# Shaping a nanobody against sperm-associated antigen 7

The starting design is a 123-residue nanobody that meets its target, sperm-associated antigen 7, with all three binding loops, CDR1 to CDR3.

Target sequence: GSSGSSGQKVEFRKRMEKEVSDFIQDSGQIKKKFQPMNKIERSILHDVVEVAGLTSFSFGEDDDCRYVMIFKKEFAPSDEELDSYRRGSGPSSG

Starting nanobody: QVQLQESGGGLVQAGGSLRLSCAASERTFSIFTLGWFRQAPGREREFLAQISAFGGRTYYAESVKDRTTISRDNAKNTVYLEMNNLNADDTGIYFCAAREGPFIRGRDEDAYWGQGTQVTVSS

The two are predicted to dock like this:
Amino acid sequence: GSSGSSGQKVEFRKRMEKEVSDFIQDSGQIKKKFQPMNKIERSILHDVVEVAGLTSFSFGEDDDCRYVMIFKKEFAPSDEELDSYRRGSGPSSG
Amino acid sequence: QVQLQESGGGLVQAGGSLRLSCAASERTFSIFTLGWFRQAPGREREFLAQISAFGGRTYYAESVKDRTTISRDNAKNTVYLEMNNLNADDTGIYFCAAREGPFIRGRDEDAYWGQGTQVTVSS
């Protein structure tokens, strides 16, 4: 679509705020992987997560595959865990 | 692809101030977290300050927070660093950087970096 970009950003932000809110309320989740999204969408998601007091990182080499993971504050990933996501595997004891 | 160019470096007297600028060639400048780093000879690159993409939230390294201000002007695709009360330990190459989401100290992968601008503090 060619409609105004500010309207698309506001709608996307509202969706991400709801998803992050649901994540916060779900005490059984400590981390969440989002579907790949474009750089504008990832930027908005990072901001929503920062405002919510949570931790987020982007992974993946290409924009087509690049995605965000979010983590509850107490469960922010170690450098070793981050390196494993960059290699395409998670830590064995996660 | 984001290209960043720092300016405003040079020779500064001890006790003086500096103001650095970093201009971007990319229209999507407003969606990045922007930061300033520096590297003294023989030392690792050091985080100084960052400013968020949205809301203007700022974070500063403890060692410089009392005398440092980061700001951004999205209309000019420019980020600024002001630092007061300079001393010899502030000598080094200053880099601006842009990335998705906050810089994680010691973990600056997936950031775009400028070429750097030399700041030399004379006594």

Numbering runs sequentially along each chain, not by an antibody scheme. Residues belong to the nanobody unless marked as the target's.

CDR1 and CDR2 lie along a target helix. Thr28 and Ile31 rest against target Lys39, Phe54 covers target Ser43, Ile44 and Asp47, and Arg57 pairs with target Asp47 and Glu50. CDR3 spreads onto a neighbouring strand and beyond, with Glu100 pairing with target Arg42 and Arg66, Ile104 touching target Phe57, and Arg107 reaching target Asp79.

All structures and binding effects here are model predictions, and experiments might show otherwise. Each variant is compared with the reference, the best design up to that point.

## Serine 52 to aspartate

What does an acid do at this CDR2 position?

Result: Predicted affinity is much lower. Ser52 only grazes target Glu50, and with aspartate the nanobody has no reliable pose. Repulsion between neighbouring carboxylates is a likely cause.

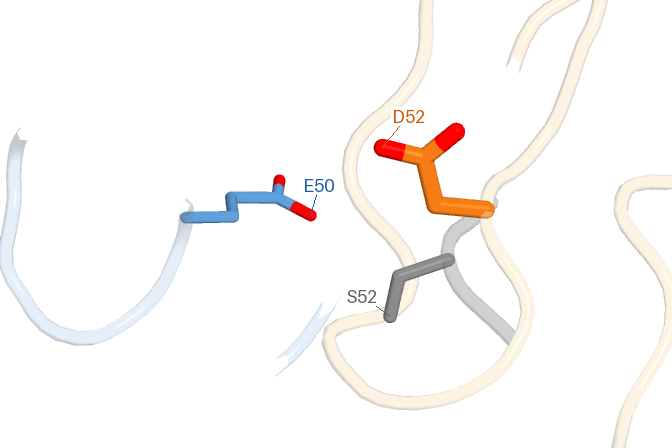
Serine 52 to aspartate beside target Glu50, with the old side chain gray, the new one orange and target residues blue. Dashes in these pictures mark polar contacts in a single prediction; the text counts only contacts that most of the models share.

## Arginine 107 to glutamate

What follows from reversing this CDR3 charge?

Result: Predicted affinity is about the same, and the reference stays. Arg107 forms a salt bridge with target Asp79, while glutamate makes no lasting contact. That bridge apparently contributes little.

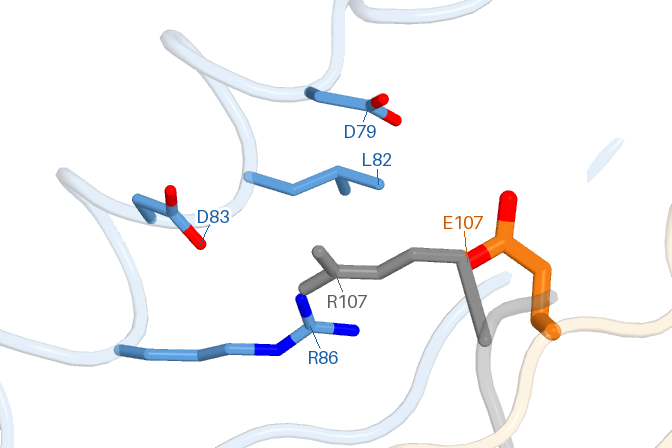
Arginine 107 to glutamate, with target Asp79, Leu82, Asp83 and Arg86.

## Arginine 107 to asparagine

How does a neutral amide fare here?

Result: Again predicted affinity hardly moves, and arginine is kept. Asn107 gives up target Asp79 and leans on target Phe57, further suggesting a tolerant position.

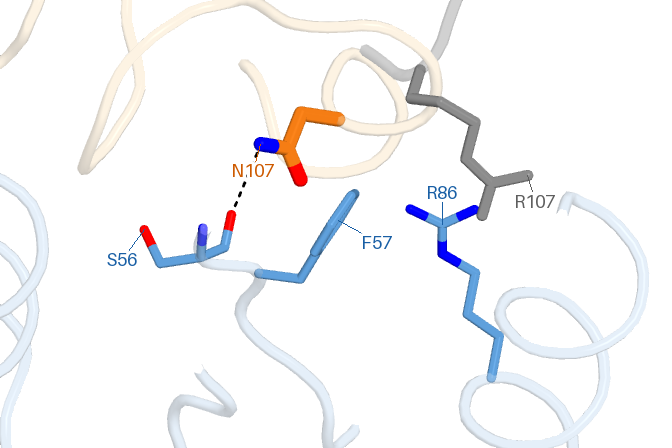
Arginine 107 to asparagine near target Ser56, Phe57 and Arg86, with the old binder laid onto the new pose.

## Phenylalanine 54 to serine

What happens when this CDR2 ring becomes a small polar group?

Result: The variant has much lower predicted affinity. Phe54 lies across target Ser43, Ile44 and Asp47, and no dependable pose emerges with serine, which is probably too small to cover that stretch of helix.

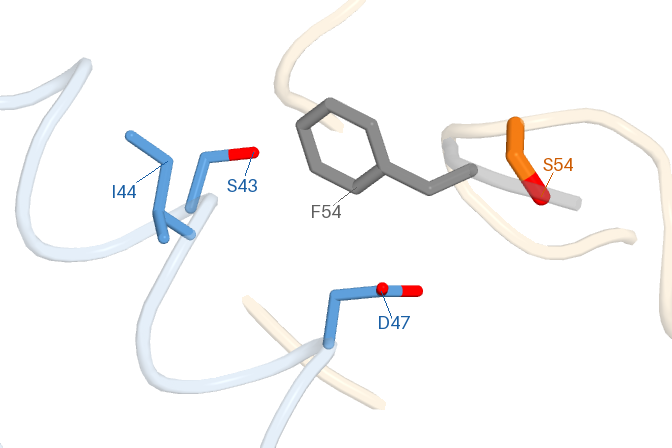
Phenylalanine 54 to serine, with target Ser43, Ile44 and Asp47.

## Aspartate 110 to leucine

How does a hydrophobic side chain fare late in CDR3?

Result: Predicted affinity is lower. Asp110 brushes target Ser58 and Arg86, whereas leucine settles against that arginine. Elsewhere, Thr28 leaves target Lys39, and the like-charged Arg27 approaches it. The new packing may not repay losing an acid near a basic patch.

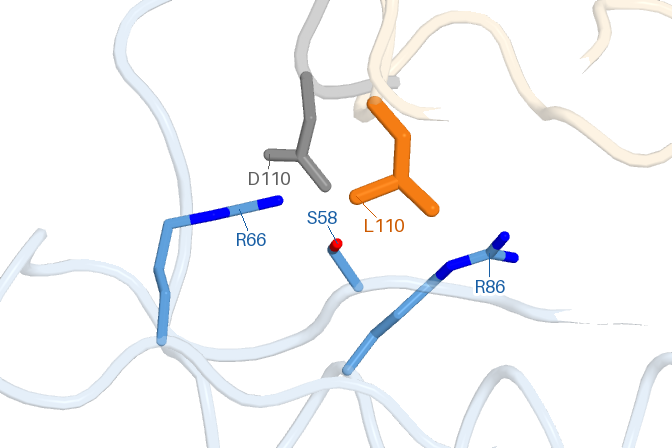
Aspartate 110 to leucine, with target Ser58, Arg66 and Arg86.

## Arginine 57 to phenylalanine

What does an aromatic ring do at this CDR2 site?

Result: Much lower affinity is predicted, and the pose becomes uncertain. Arg57 forms salt bridges with target Asp47 and Glu50, which lie a helical turn apart. Phenylalanine offers those acids neither charge nor hydrogen bonds.

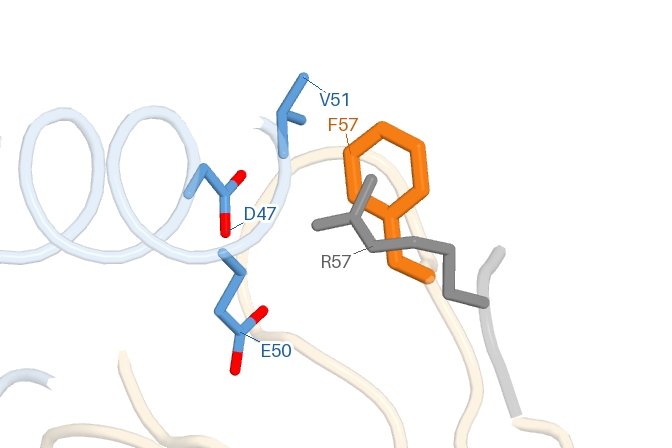
Arginine 57 to phenylalanine, with target Asp47, Glu50 and Val51.

## Isoleucine 31 to arginine, phenylalanine 54 to tyrosine, glutamate 100 to lysine and glycine 101 to asparagine

How do these substitutions across all three loops act together?

Result: Predicted affinity is much lower, with no trustworthy pose. In the reference, Ile31 and Phe54 sit on the target helix, Gly101 skims target His46, and Glu100 pairs with target Arg42 and Arg66. Lys100 could be repelled by those arginines, and Arg31 by target Lys39, but no single substitution can be blamed.

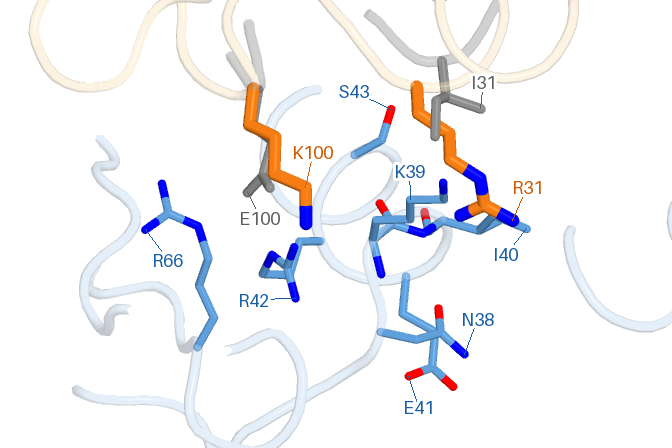
Glutamate 100 to lysine and isoleucine 31 to arginine near target Lys39, Arg42, Ser43 and Arg66, with the variant laid onto the earlier pose.

## Arginine 57 to alanine

What if this CDR2 side chain shrinks to a methyl group?

Result: Predicted affinity is again much lower, and no clear pose forms. Alanine adds no bulk that could clash, so the lost pairing with target Asp47 and Glu50 is the likelier explanation.

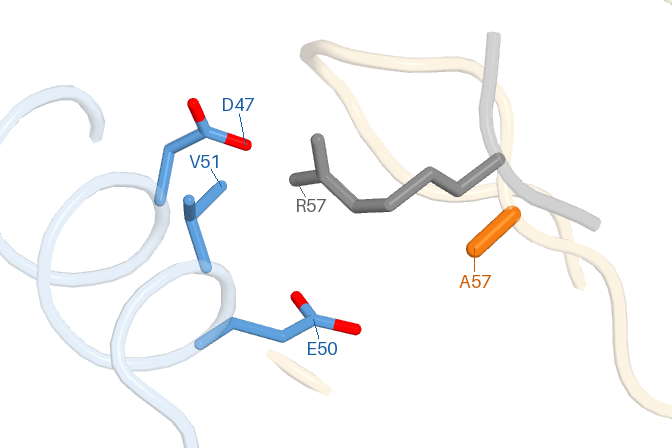
Arginine 57 to alanine, with target Asp47, Glu50 and Val51.

## Serine 52 to arginine

What does a positive charge do at position 52?

Result: This variant's predicted affinity is lower. Arg52 turns serine's faint contact with target Glu50 into a salt bridge, but Thr28 loses target Lys39 and Arg107 loses its bridge to target Asp79. The long side chain may shift the whole nanobody. Serine stays, having outperformed both charges.

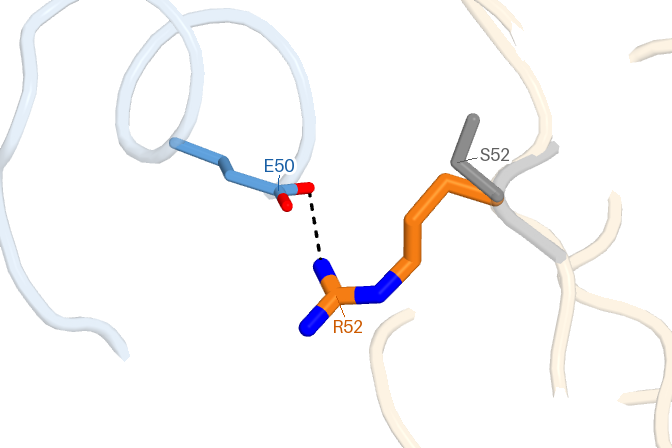
Serine 52 to arginine beside target Glu50.

## Proline 102 to leucine

What comes of exchanging this CDR3 proline for a branched side chain?

Result: Predicted affinity is higher, and the variant becomes the reference. Leucine rests on target Glu50 as proline did. Tyr59 now presses on that glutamate too, and Arg105 gains a salt bridge with target Asp79. Releasing proline's backbone constraint may let the loop settle more closely.

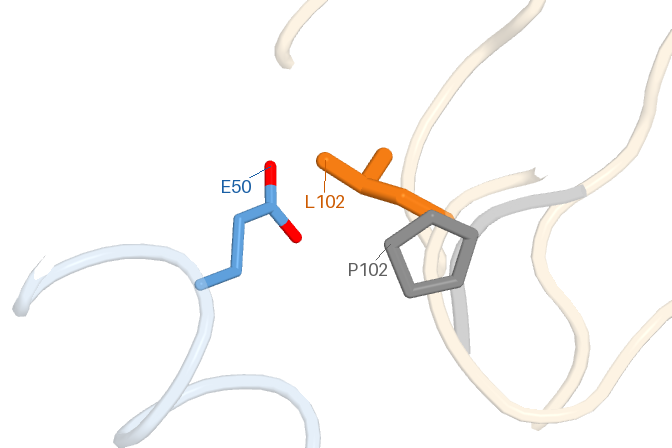
Proline 102 to leucine beside target Glu50.

## Aspartate 110 to threonine

How does a small, uncharged polar residue fare here?

Result: Lower affinity is predicted. In the current reference, Asp110 forms a salt bridge with target Arg86, while threonine merely grazes target Ser58. As with leucine, Thr28 leaves target Lys39 and Arg27 approaches it. Both variants suggest that this acid helps position the nanobody.

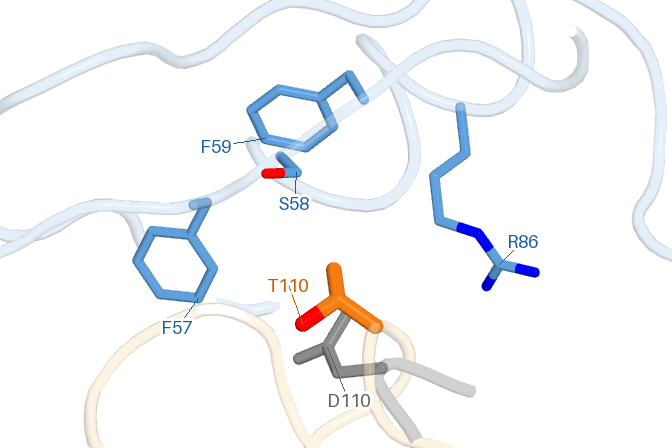
Aspartate 110 to threonine, with target Phe57, Ser58, Phe59 and Arg86.

## Arginine 57 to tyrosine

What does a ring bearing a hydroxyl do at position 57?

Result: Predicted affinity is much lower, with no settled pose. Tyrosine can donate a hydrogen bond but cannot reproduce the salt bridges with target Asp47 and Glu50. All three replacements remove the positive charge, which appears to be what matters.

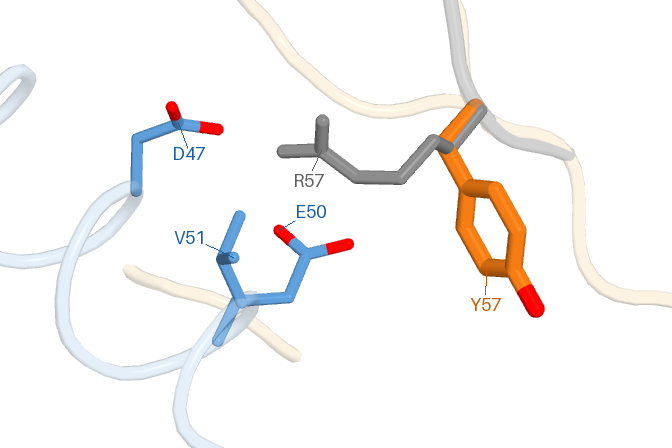
Arginine 57 to tyrosine near target Asp47, Glu50 and Val51, with the variant laid onto the earlier pose.

## Isoleucine 31 to threonine, arginine 99 to tyrosine, arginine 105 to phenylalanine and arginine 107 to lysine

What is the joint effect of these CDR1 and CDR3 substitutions?

Result: The combination has much lower predicted affinity and no reliable pose. In the reference, Ile31 touches target Lys39 and Ser43, Arg99 skims the target strand, and Arg107 pairs with target Asp79 and Asp83. Arg105 engages target Asp79 and the backbone of target Pro77, polar contacts that phenylalanine cannot make. That loss may contribute, but the effects cannot be separated.

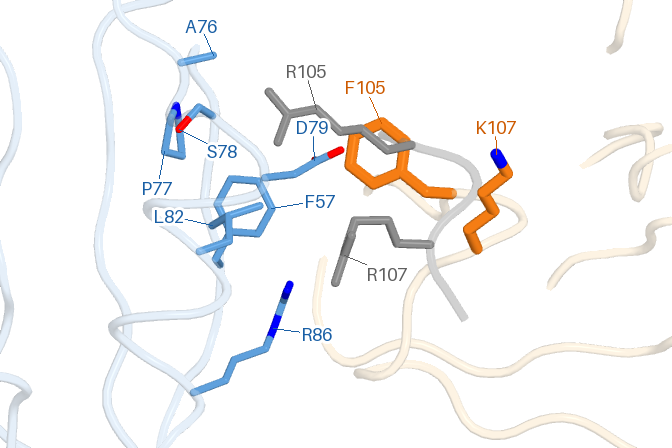
Arginine 105 to phenylalanine and arginine 107 to lysine near target Pro77, Asp79 and Arg86, with the variant laid onto the earlier pose.

## Isoleucine 104 to alanine

What does trimming this CDR3 side chain do?

Result: Predicted affinity is essentially unchanged, so isoleucine stays. Ile104 touches target Thr55 and Phe57, and alanine keeps only the latter, while Thr28 slips off target Lys39. The extra bulk seems dispensable.

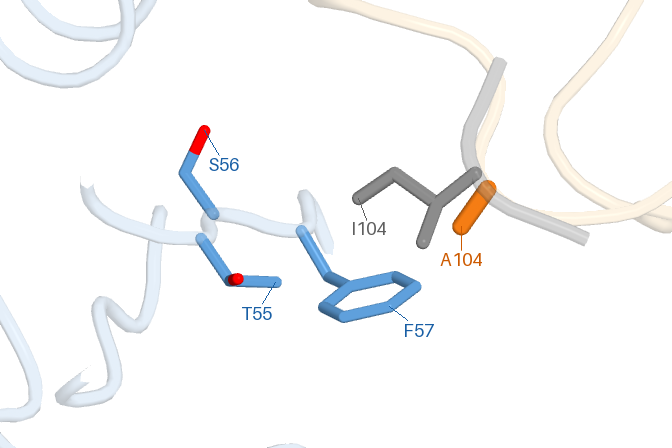
Isoleucine 104 to alanine, with target Thr55, Ser56 and Phe57.

## Isoleucine 31 to tyrosine

How does an aromatic side chain fare in CDR1?

Result: Higher affinity is predicted, making this the new reference. Ile31 lies against target Lys39 and Ser43, whereas tyrosine covers target Ile40 and Ser43. Thr28 also gains a hydrogen bond to target Lys39. The ring plausibly finds a better hydrophobic partner in the target's isoleucine.

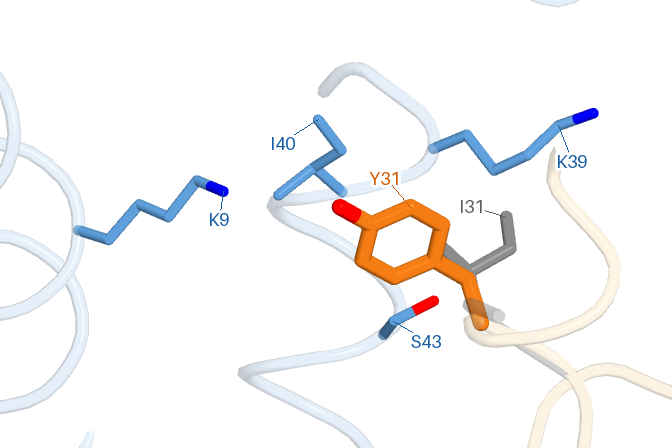
Isoleucine 31 to tyrosine, with target Lys9, Lys39, Ile40 and Ser43.

## Threonine 33 to arginine

What does a long, basic side chain do at this CDR1 position?

Result: Predicted affinity is lower. Thr33 has no stable contact, while arginine hydrogen-bonds to target Ser43, lies against target His46 and pairs with target Asp47 and Glu50. Glu26 and Phe32 also gain target Lys39. In CDR3, however, Asp108 and Asp110 lose their bridges to target Arg86 and Arg66, respectively. Those losses may outweigh the gains.

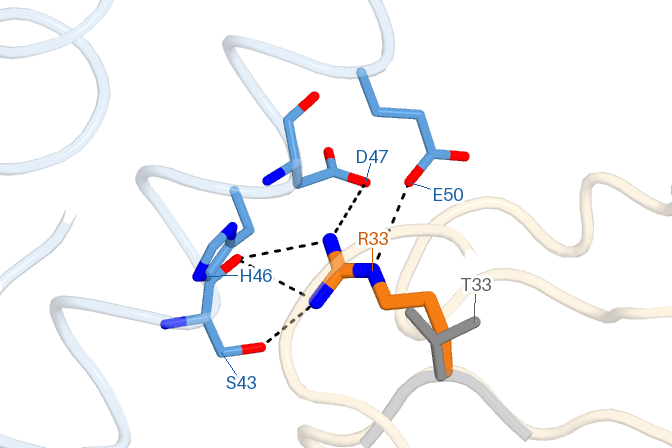
Threonine 33 to arginine, with target Ser43, His46, Asp47 and Glu50.

## Glutamate 109 to proline

What follows from stiffening CDR3 here?

Result: The variant's predicted affinity is much lower. Both glutamate and proline make only glancing contact with target Arg86, and Arg99 moves against target Phe57. These contacts do not explain so large a drop.

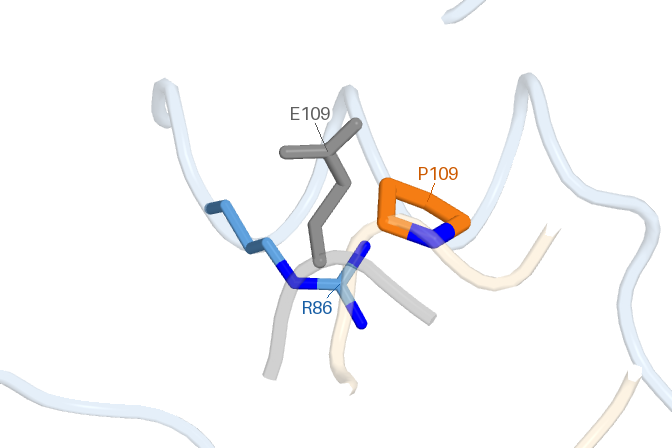
Glutamate 109 to proline beside target Arg86.

## Threonine 33 to arginine, leucine 34 to proline, arginine 99 to glycine and glutamate 109 to proline

How do these CDR1 and CDR3 substitutions behave as a set?

Result: Predicted affinity is higher, and all four are carried forward. Arg33 reaches target Ser43, His46 and Glu50. Pro109 now nestles against target Phe57, Leu82 and Arg86, with a backbone hydrogen bond to that arginine. Pro34 and Gly99 make no lasting contact, though removing Arg99 takes a positive charge away from target Arg86.

Elsewhere, Glu26 and Phe32 gain target Lys39 and Ser52 hydrogen-bonds to target Glu50, while Asp108 loses its bridge to target Arg86. Arg33 and Pro109 each lower predicted affinity alone, so context matters. Pro34 and Gly99 may reshape the loops to accommodate them, but no substitution can take sole credit.

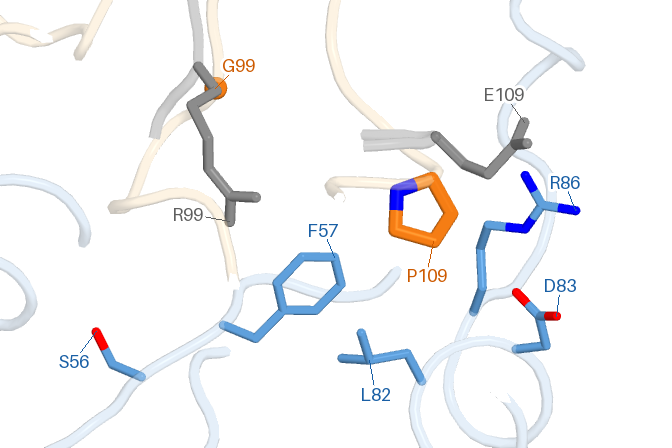
Glutamate 109 to proline and arginine 99 to glycine, with target Phe57, Leu82, Asp83 and Arg86.

## Tyrosine 59 to alanine

What happens when this CDR2 ring is removed?

Result: Predicted affinity is much lower. Tyr59 only brushes target Glu50 in this reference, and alanine makes no lasting contact. Yet Arg107 loses its bridge to target Asp83, and Asp108 and Pro109 leave target Phe57. The tyrosine may support the interface indirectly by holding CDR3 in place.

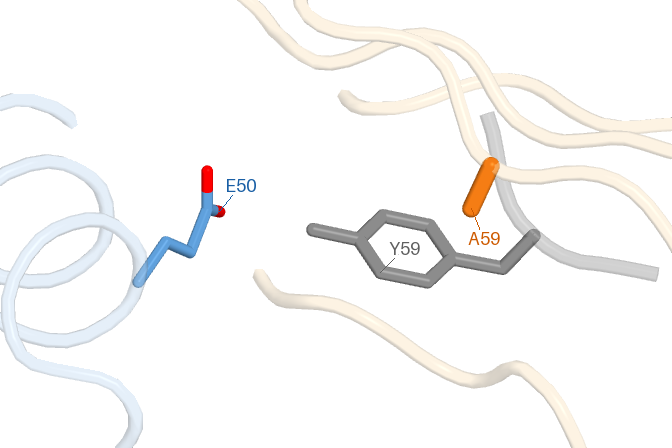
Tyrosine 59 to alanine beside target Glu50.

## The final design

The best design overall carries Tyr31, Arg33, Pro34, Gly99, Leu102 and Pro109. Its predicted affinity is much higher than the starting design's, and its interface is modelled with confidence.

Final nanobody: QVQLQESGGGLVQAGGSLRLSCAASERTFSYFRPGWFRQAPGREREFLAQISAFGGRTYYAESVKDRTTISRDNAKNTVYLEMNNLNADDTGIYFCAAGEGLFIRGRDPDAYWGQGTQVTVSS

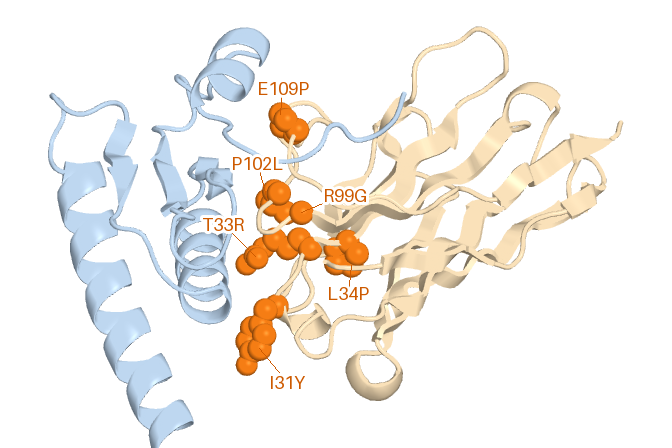
The final complex, with the target pale blue, the nanobody pale orange and side chains that differ from the start as orange spheres.

## What this target wants from a binder

Along the target helix, the predictions favor a positive charge at binder position 57, facing target Asp47 and Glu50, and aromatic rings at 31 and 54, covering target Ile40, Ser43 and Ile44. They also favor a small, neutral serine at 52, leucine at 102 and tyrosine at 59, despite its light contact.

In CDR3, the favored designs keep Glu100 and Asp110 facing the target's arginines, and Arg105 beside target Asp79, although only the acid at 110 is tested alone. Positions 104 and 107 tolerate the single substitutions tried. Arg33 and Pro109 are favored only in the combination that includes Pro34 and Gly99.

The predictions argue against either charge at 52, uncharged residues at 57 or 110, and small side chains at 54 or 59. They also warn against judging a substitution by its own contacts, since a new salt bridge can come with losses across the interface.